# Fitting a minibinder to a helical WXG100 protein

A helical surface offers few deep pockets. A binder has to lie along it, covering scattered greasy side chains while accommodating the polar and charged groups between them. The target here is a WXG100 family type VII secretion target from Actinoplanes, possibly a single domain of the full protein, and the binder has 86 residues. All the structures and binding effects below are computed, so however reasonable they look, none is a measurement.

Target sequence: MSDFKVNFPAANSVVDQVAAANRQISNDLAALDPKIMNALAMWESDDARAAYDAAKQRWDQAAVQMNQILEQARSTLTNVIENYNVSNQRAAGKWQ

Starting binder: EKLEKLMKKLTDFFKDIKKGKMSPEEIIEALPEISEVLKEIYTFLLKKIYDVLKEIYRKGSESGSSNEENLENIKKLMDVLEKAMA

The predicted pose of the binder on its target:
């Protein structure tokens, strides 16, 4: 078996960092929403409300897409790590 | 670091809105800039994941010992990320 060395803890850490950043962004936007809605309510502009709704929809879609990618990345890394562990056990003869 | 600078730029933007220092007109005028900063942040985050997967794909391909199904799944996800960053 060739020396397949990937720093799996570092790879998982990158995914965790991206997930934490995405969560922080989502939390900040959720906290901001009522502040913007209150400010726009005083203005009562249909165009302003539509502009905010459109921006918020784009922001929410980006967060959803990131969550989907993160789930796929975690699943993929889990499978790769499991296959590496199986190969390592075979090299050590533990399947005997 | 780049992500920290982008996140600070975003939270500084939010700080003024949260404190009530921006008029409704100023808030609406800021929406495109907020959207652009978010786009930069998400592109950076997608790139971090992409680079990790690319390295795993490269080493797995060179070794010849990696599960072919895993390599295919990594490549599919890399393609999704490339499309998302475009």
């Amino acid at each position: 078996m060739s020396d397949f060395k990937v720093n799996f803890p570092a790879a998982n850490s990158v995914v965790d960092q991206v997930a934490a950043a995405n969560r922080q962004i989502s939390n900040d936007l959720a906290a901001l929403d009522p502040k913007i809605m209150n400010a726009l309510a005083m203005w009562e502009s249909d165009d302003a409300r539509a502009a905010y709704d459109a921006a918020k929809q784009r922001w929410d879609q980006a967060a959803v897409q990131m969550n989907q990618i993160l789930e796929q990345a975690r699943s993929t890394l889990t499978n790769v790590i499991e296959n590496y562990n199986v190969s390592n056990q075979r090299a050590a003869g533990k399947w005997q | 670091e780049k992500l920290e600078k982008l996140m600070k730029k975003l939270t500084d933007f939010f700080k003024d809105i949260k404190k009530g220092k921006m008029s409704p007109e100023e808030i609406i005028e800021a929406l495109p800039e907020i959207s652009e900063v978010l786009k930069e942040i998400y592109t950076f985050l997608l790139k971090k994941i992409y680079d990790v997967l690319k390295e795993i794909y490269r080493k797995g391909s060179e070794s010849g010992s990696s599960n072919e199904e895993n390599l295919e799944n990594i490549k599919k996800l890399m393609d999704v990320l490339e499309k998302a960053m475009a």

The starting binder meets the target with three helices. Each trial applies mutations to the template, meaning the best design so far, and is compared with it.

## Trial 1: L38V and N70K

Together, L38V and N70K are expected to reduce affinity sharply. Binder position 38, in helix 2, still rests on target W59, though valine is a carbon short of leucine. In helix 3, lysine keeps the contact with target N79 but gives up target V80. Poorer packing at either site could be responsible. The starting design remains the template.

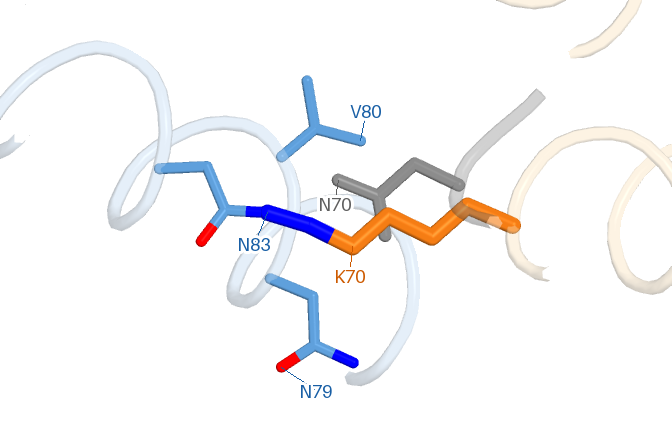
N70K beside target N79, V80 and N83, with the old side chain in gray, the new one in orange and target residues in blue. Throughout, dashed lines are the polar contacts of just the one model drawn; the text counts only contacts that most of the models share.

## Trial 2: L38E and L77W

The predicted effect of L38E with L77W is strongly negative. Glutamate only grazes target W59, where leucine packed, and brings a charge into greasy surroundings. The tryptophan in helix 3 retains target Q72 and A73 and adds a hydrogen bond to target T76. Any benefit from that is probably outweighed by the poor fit at binder position 38. Neither mutation is kept.

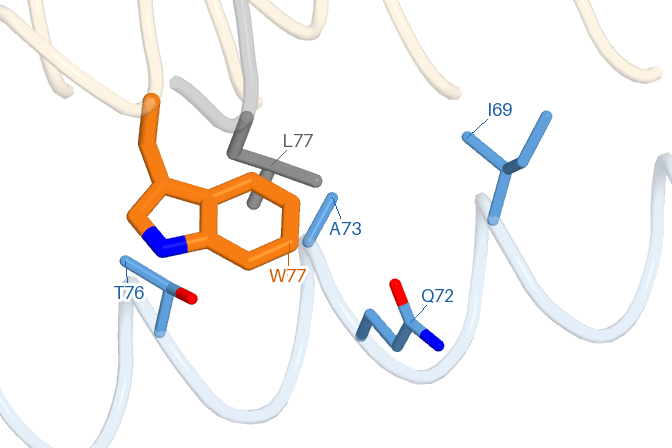
L77W with target I69, Q72, A73 and T76.

## Trial 3: S35A and N70D

A binder carrying S35A and N70D is predicted to bind much worse. Alanine lacks the hydroxyl through which binder S35, in helix 2, hydrogen-bonds to target W59, and it finds no lasting contact. Aspartate stays on target V80 and trades target N79 for a hydrogen bond to target N83. Losing the link to W59 is one plausible cost. The template stands.

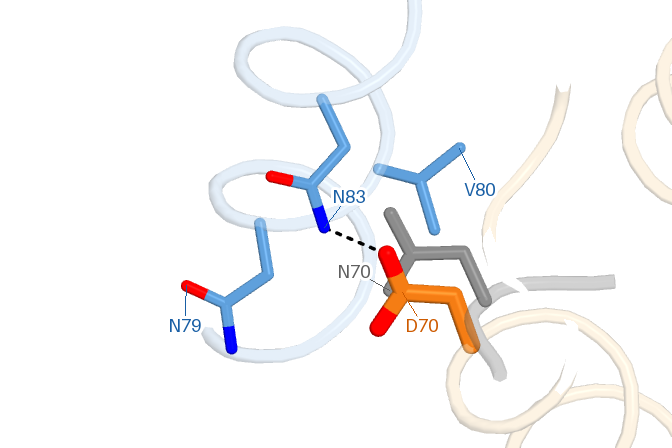
N70D with target N79, V80 and N83.

## Trial 4: S65H and N70D

Pairing S65H with N70D is computed to be highly unfavorable. The histidine, in the loop between binder helices 2 and 3, merely brushes target F4, while serine had no stable partner. Aspartate again hydrogen-bonds to target N83. Its presence in both this trial and the previous one raises suspicion, but the contacts do not explain so large a drop. Both mutations are discarded.

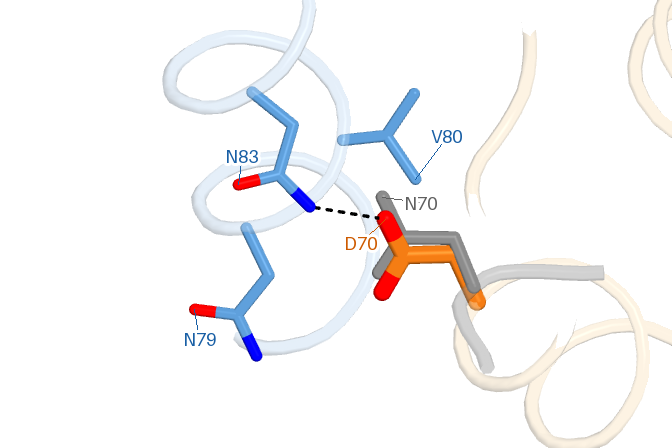
N70D near target N79, V80 and N83.

## Trial 5: S35T, N70A and L77V

The combination of S35T, N70A and L77V is inferior by the score. Threonine preserves the hydrogen bond to target W59 and also packs against it. The smaller side chains in helix 3 cover less, with alanine losing target N79 and valine losing target A73. That thinner coverage may explain the result, despite a new contact between binder N67 and target N83. Nothing is carried forward.

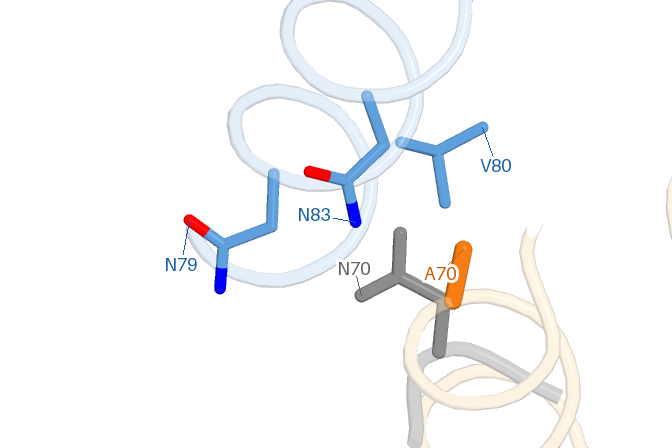
N70A alongside target N79, V80 and N83.

## Trial 6: K18Y, Y42V and L45W

K18Y, Y42V and L45W are together expected to reduce affinity greatly. In the middle of helix 2, binder Y42 hydrogen-bonds to target N22 and packs against target I25, A62 and M66. Valine retains only M66. The tryptophan a turn away picks up target I25, while binder position 18, in helix 1, shifts from target L32 to K35. Removing the well-connected tyrosine seems the likeliest cost, and the template is unchanged.

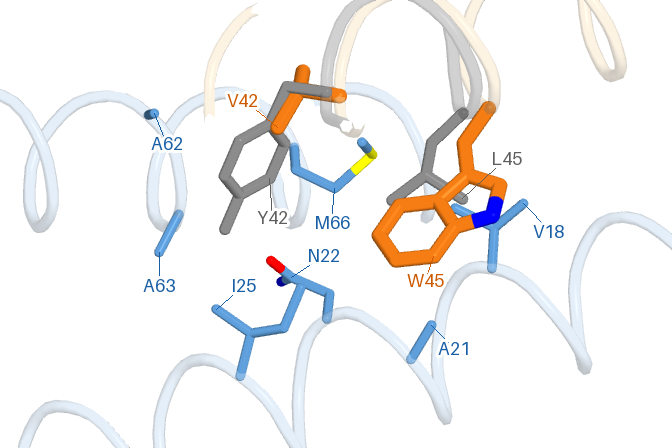
L45W and Y42V among target V18, A21, N22, I25, A62, A63 and M66.

## Trial 7: I28K and G60V

With I28K and G60V, the binder is predicted to bind better. Near the start of helix 2, lysine gives up isoleucine's packing on target L40 and W43, keeps target A48 and forms a salt bridge with target D47. At the far end of the helix, valine reaches target Y84, where glycine made no steady contact. Charge pairing and added packing could both contribute. This design becomes the template.

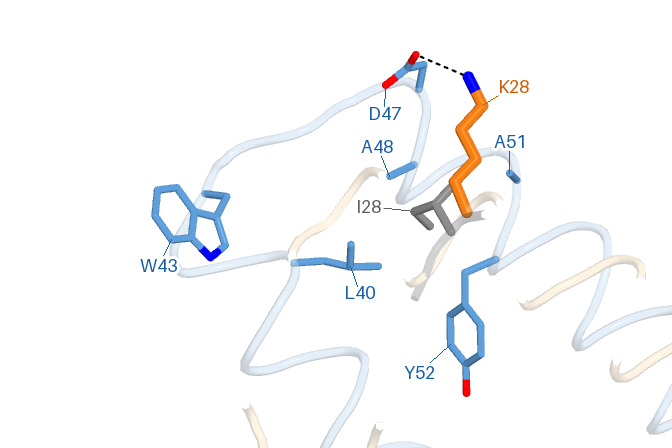
I28K with target L40, W43, D47, A48, A51 and Y52.

## Trial 8: K18E and I34L

K18E with I34L leaves predicted affinity about the same. Binder K18 only skims target L32 and K35 in this template. Glutamate packs against the target lysine, but forms no salt bridge despite the opposite charge. Leucine in helix 2 meets target W59 as isoleucine did, and binder L31 loses target A55. These modest exchanges fit a flat result, and neither mutation is adopted.

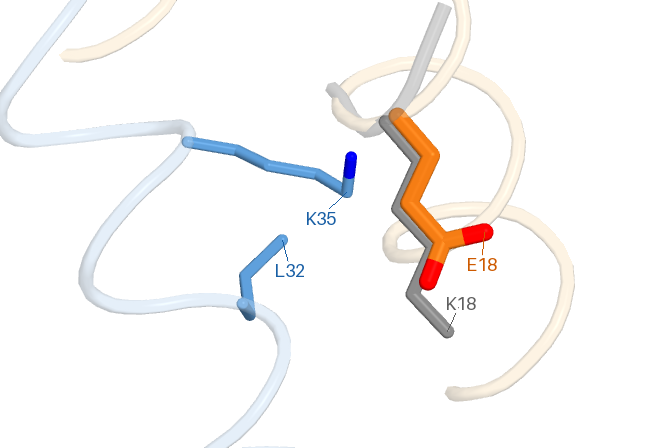
K18E next to target L32 and K35.

## Trial 9: V60L and N70S

The predicted effect of V60L and N70S is positive. Leucine keeps the contact with target Y84 using a longer side chain. Serine stays against target V80 and adds a hydrogen bond to target N83. Nearby, binder I56 gains packing on target V6, although binder E55 approaches the like-charged target D3. A snugger fit at this end may be the reason. Both mutations enter the template.

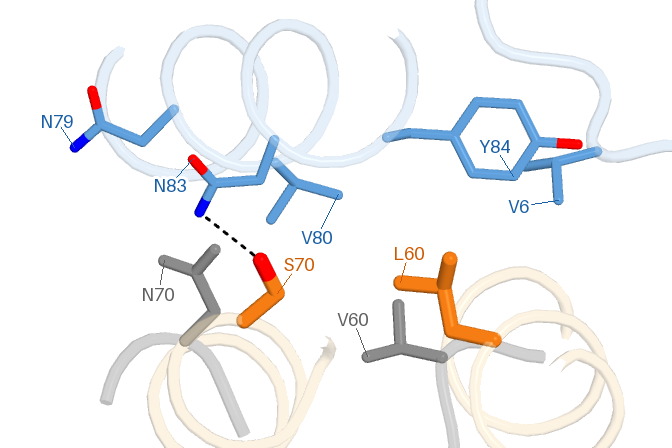
N70S and V60L with target V6, N79, V80, N83 and Y84.

## Trial 10: S35V and K59L

Introducing S35V and K59L is computed to be very unfavorable. Valine cannot hydrogen-bond to target W59 and leans on target A55 and R58 instead. Late in helix 2, binder K59 touches target D3, K5 and V6 and hydrogen-bonds to the backbone of K5, whereas leucine keeps only V6. Binder M7 and L31 also lose packing. Greasy side chains appear to be poor substitutes for these polar links, so the template stays.

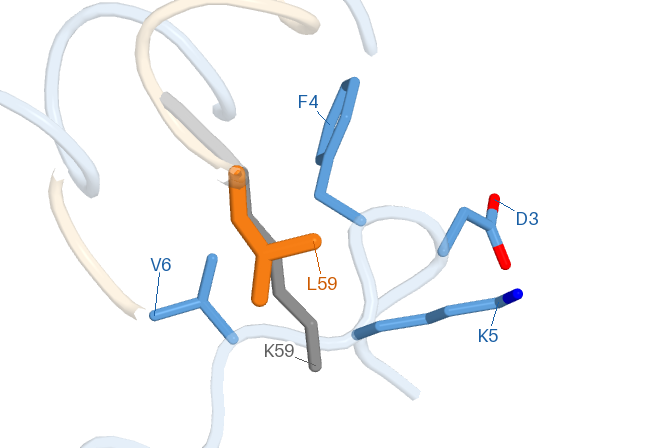
K59L beside target D3, F4, K5 and V6.

## Trial 11: S35Y and S66H

The variant with S35Y and S66H is predicted to bind worse. Tyrosine has a hydroxyl, but at the end of a much longer side chain, and it packs on target R58 without reproducing the hydrogen bond to target W59. In the loop, histidine loses serine's faint touch on target S87. The missing hydrogen bond is the more obvious suspect. Neither mutation is retained.

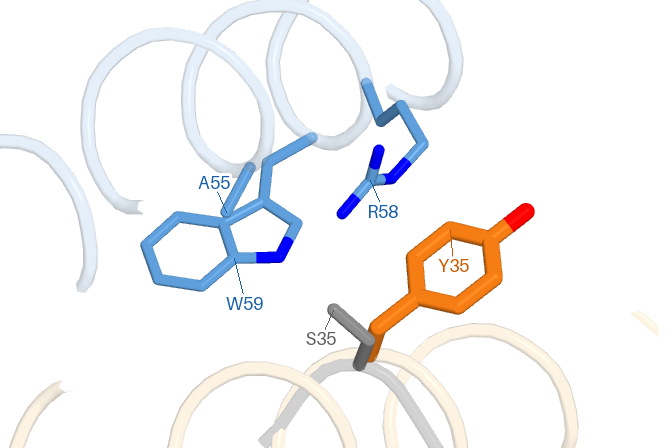
S35Y with target A55, R58 and W59.

## Trial 12: F14I, L53F and S65F

F14I, L53F and S65F together are expected to enhance affinity. In helix 2, phenylalanine packs against target A73, T76 and L77, where leucine hardly reached the last of these. The loop phenylalanine turns an idle position into one that covers target N83, Y84 and S87.

In helix 1, isoleucine keeps target D28 and L32 but lets go of L29, and binder T11 gains a hydrogen bond to target D28. The unfavorable approach of binder E55 to target D3 also disappears. The aromatic rings plausibly help by covering unused surface, though no mutation is tested alone. All three join the template.

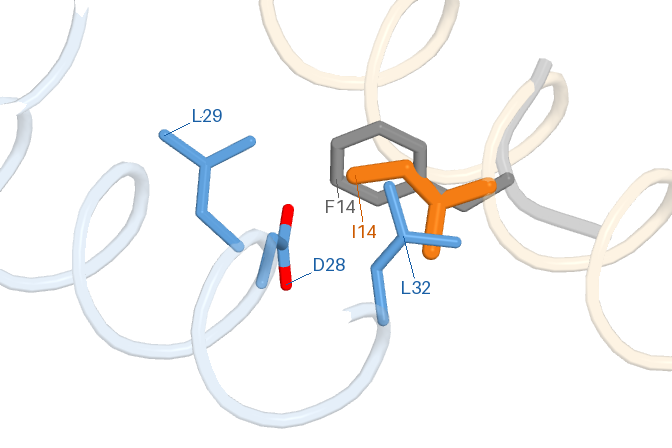
F14I with target D28, L29 and L32.

## Trial 13: L31I, S70D and N73S

The computed effect of L31I, S70D and N73S is roughly neutral. Isoleucine in helix 2 holds target A51, Y52 and A55 but loses W59. Aspartate keeps the hydrogen bond to target N83 and adds target N79, while binder position 73 in helix 3 stays marginal. Aspartate at binder position 70 thus seems tolerable here, which cautions against blaming it alone for trials 3 and 4. The template is kept.

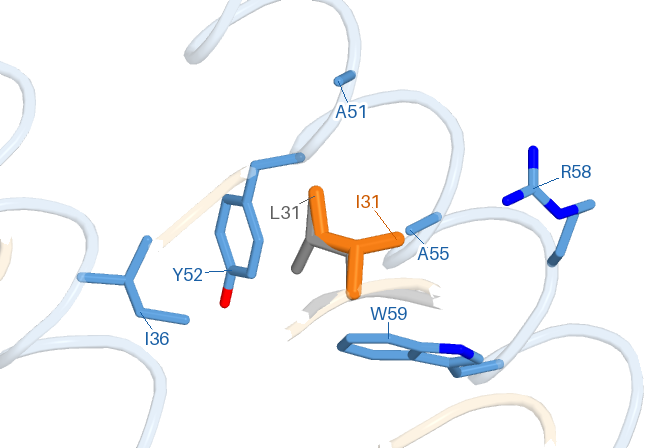
L31I among target I36, A51, Y52, A55, R58 and W59.

## Trial 14: I34V and S70D

I34V plus S70D is about level with the template by the score. The smaller valine still reaches target W59. Aspartate retains the hydrogen bond to target N83 and extends the packing from target V80 to N79 and N83, while binder I56 loses target F8. The extra contacts bring no net predicted gain, and both mutations are set aside.

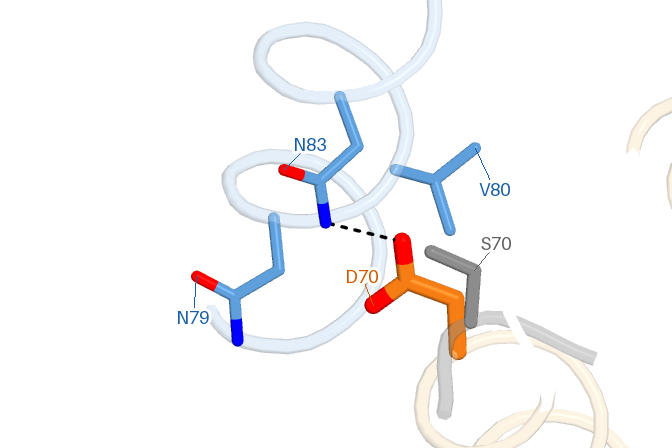
S70D with target N79, V80 and N83.

## Trial 15: L45W and L46I

Combining L45W and L46I is computed to be unfavorable. Tryptophan keeps target V18, A21 and M66 and adds N22 and I25, while isoleucine adds target I69 to its contact with M66. However, binder M7 loses target A21 and Q24, and binder T11 loses its hydrogen bond to target D28. The bulky ring may be crowding helix 1 away from the surface. The template does not change.

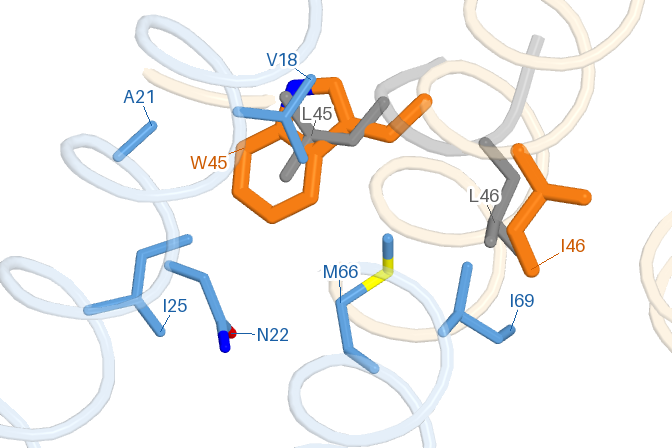
L45W and L46I with target V18, A21, N22, I25, M66 and I69.

## Trial 16: L31M and A84P

L31M and A84P are expected to make little difference to affinity. Methionine keeps target Y52, A55 and W59 but drops A51. Proline, near the end of helix 3, gives up a glancing contact with target Q65 and I69. Binder M85 gains target A62 and Q65 as binder L81 loses target I69, so gains and losses may cancel. Neither mutation is taken up.

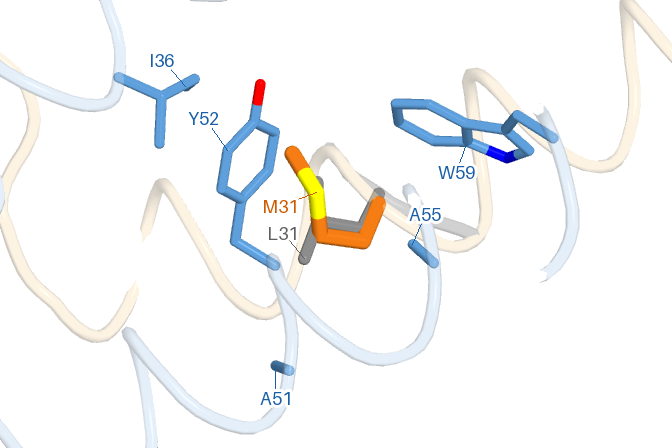
L31M with target I36, A51, Y52, A55 and W59.

## What this target wants

The best design comes from trial 12 and differs from the start by F14I, I28K, L53F, G60L, S65F and N70S. It is predicted to bind far better than the starting binder, and its interface is modelled with confidence.

Final binder: EKLEKLMKKLTDFIKDIKKGKMSPEEIKEALPEISEVLKEIYTFLLKKIYDVFKEIYRKLSESGFSNEESLENIKKLMDVLEKAMA

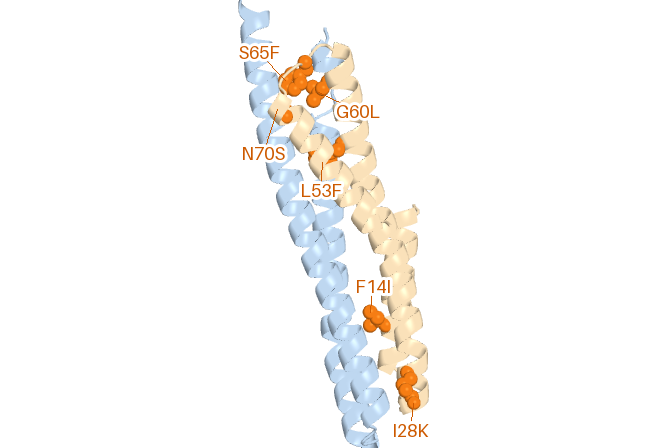
The final complex, with the target in pale blue, the binder in pale orange and side chains that differ from the start as orange spheres.

The predictions favor a long hydrophobic stripe on binder helix 2, with L31, I34 and L38 around target W59, and L45 and I49 on target V18. Binder positions 31 and 34 tolerate similar greasy side chains. Helices 1 and 3 flank the stripe, with binder I14 on target L32 and binder L77 on target A73. Large hydrophobic residues at binder positions 53, 60 and 65 extend coverage over the target stretch from A73 to S87.

The favored designs also have well-placed polar groups: binder K28 pairs with target D47, and binder S35, Y42 and K59 hydrogen-bond to target W59, N22 and the K5 backbone, respectively. In the final background, serine or aspartate at binder position 70 can link to target N83.

Because mutations always came in groups, the warnings are inferences. The predictions argue against shrinking or charging binder L38, replacing S35, Y42 or K59, and putting tryptophan at binder position 45. A side chain that touches more of this target can still leave the binder as a whole with a poorer predicted fit.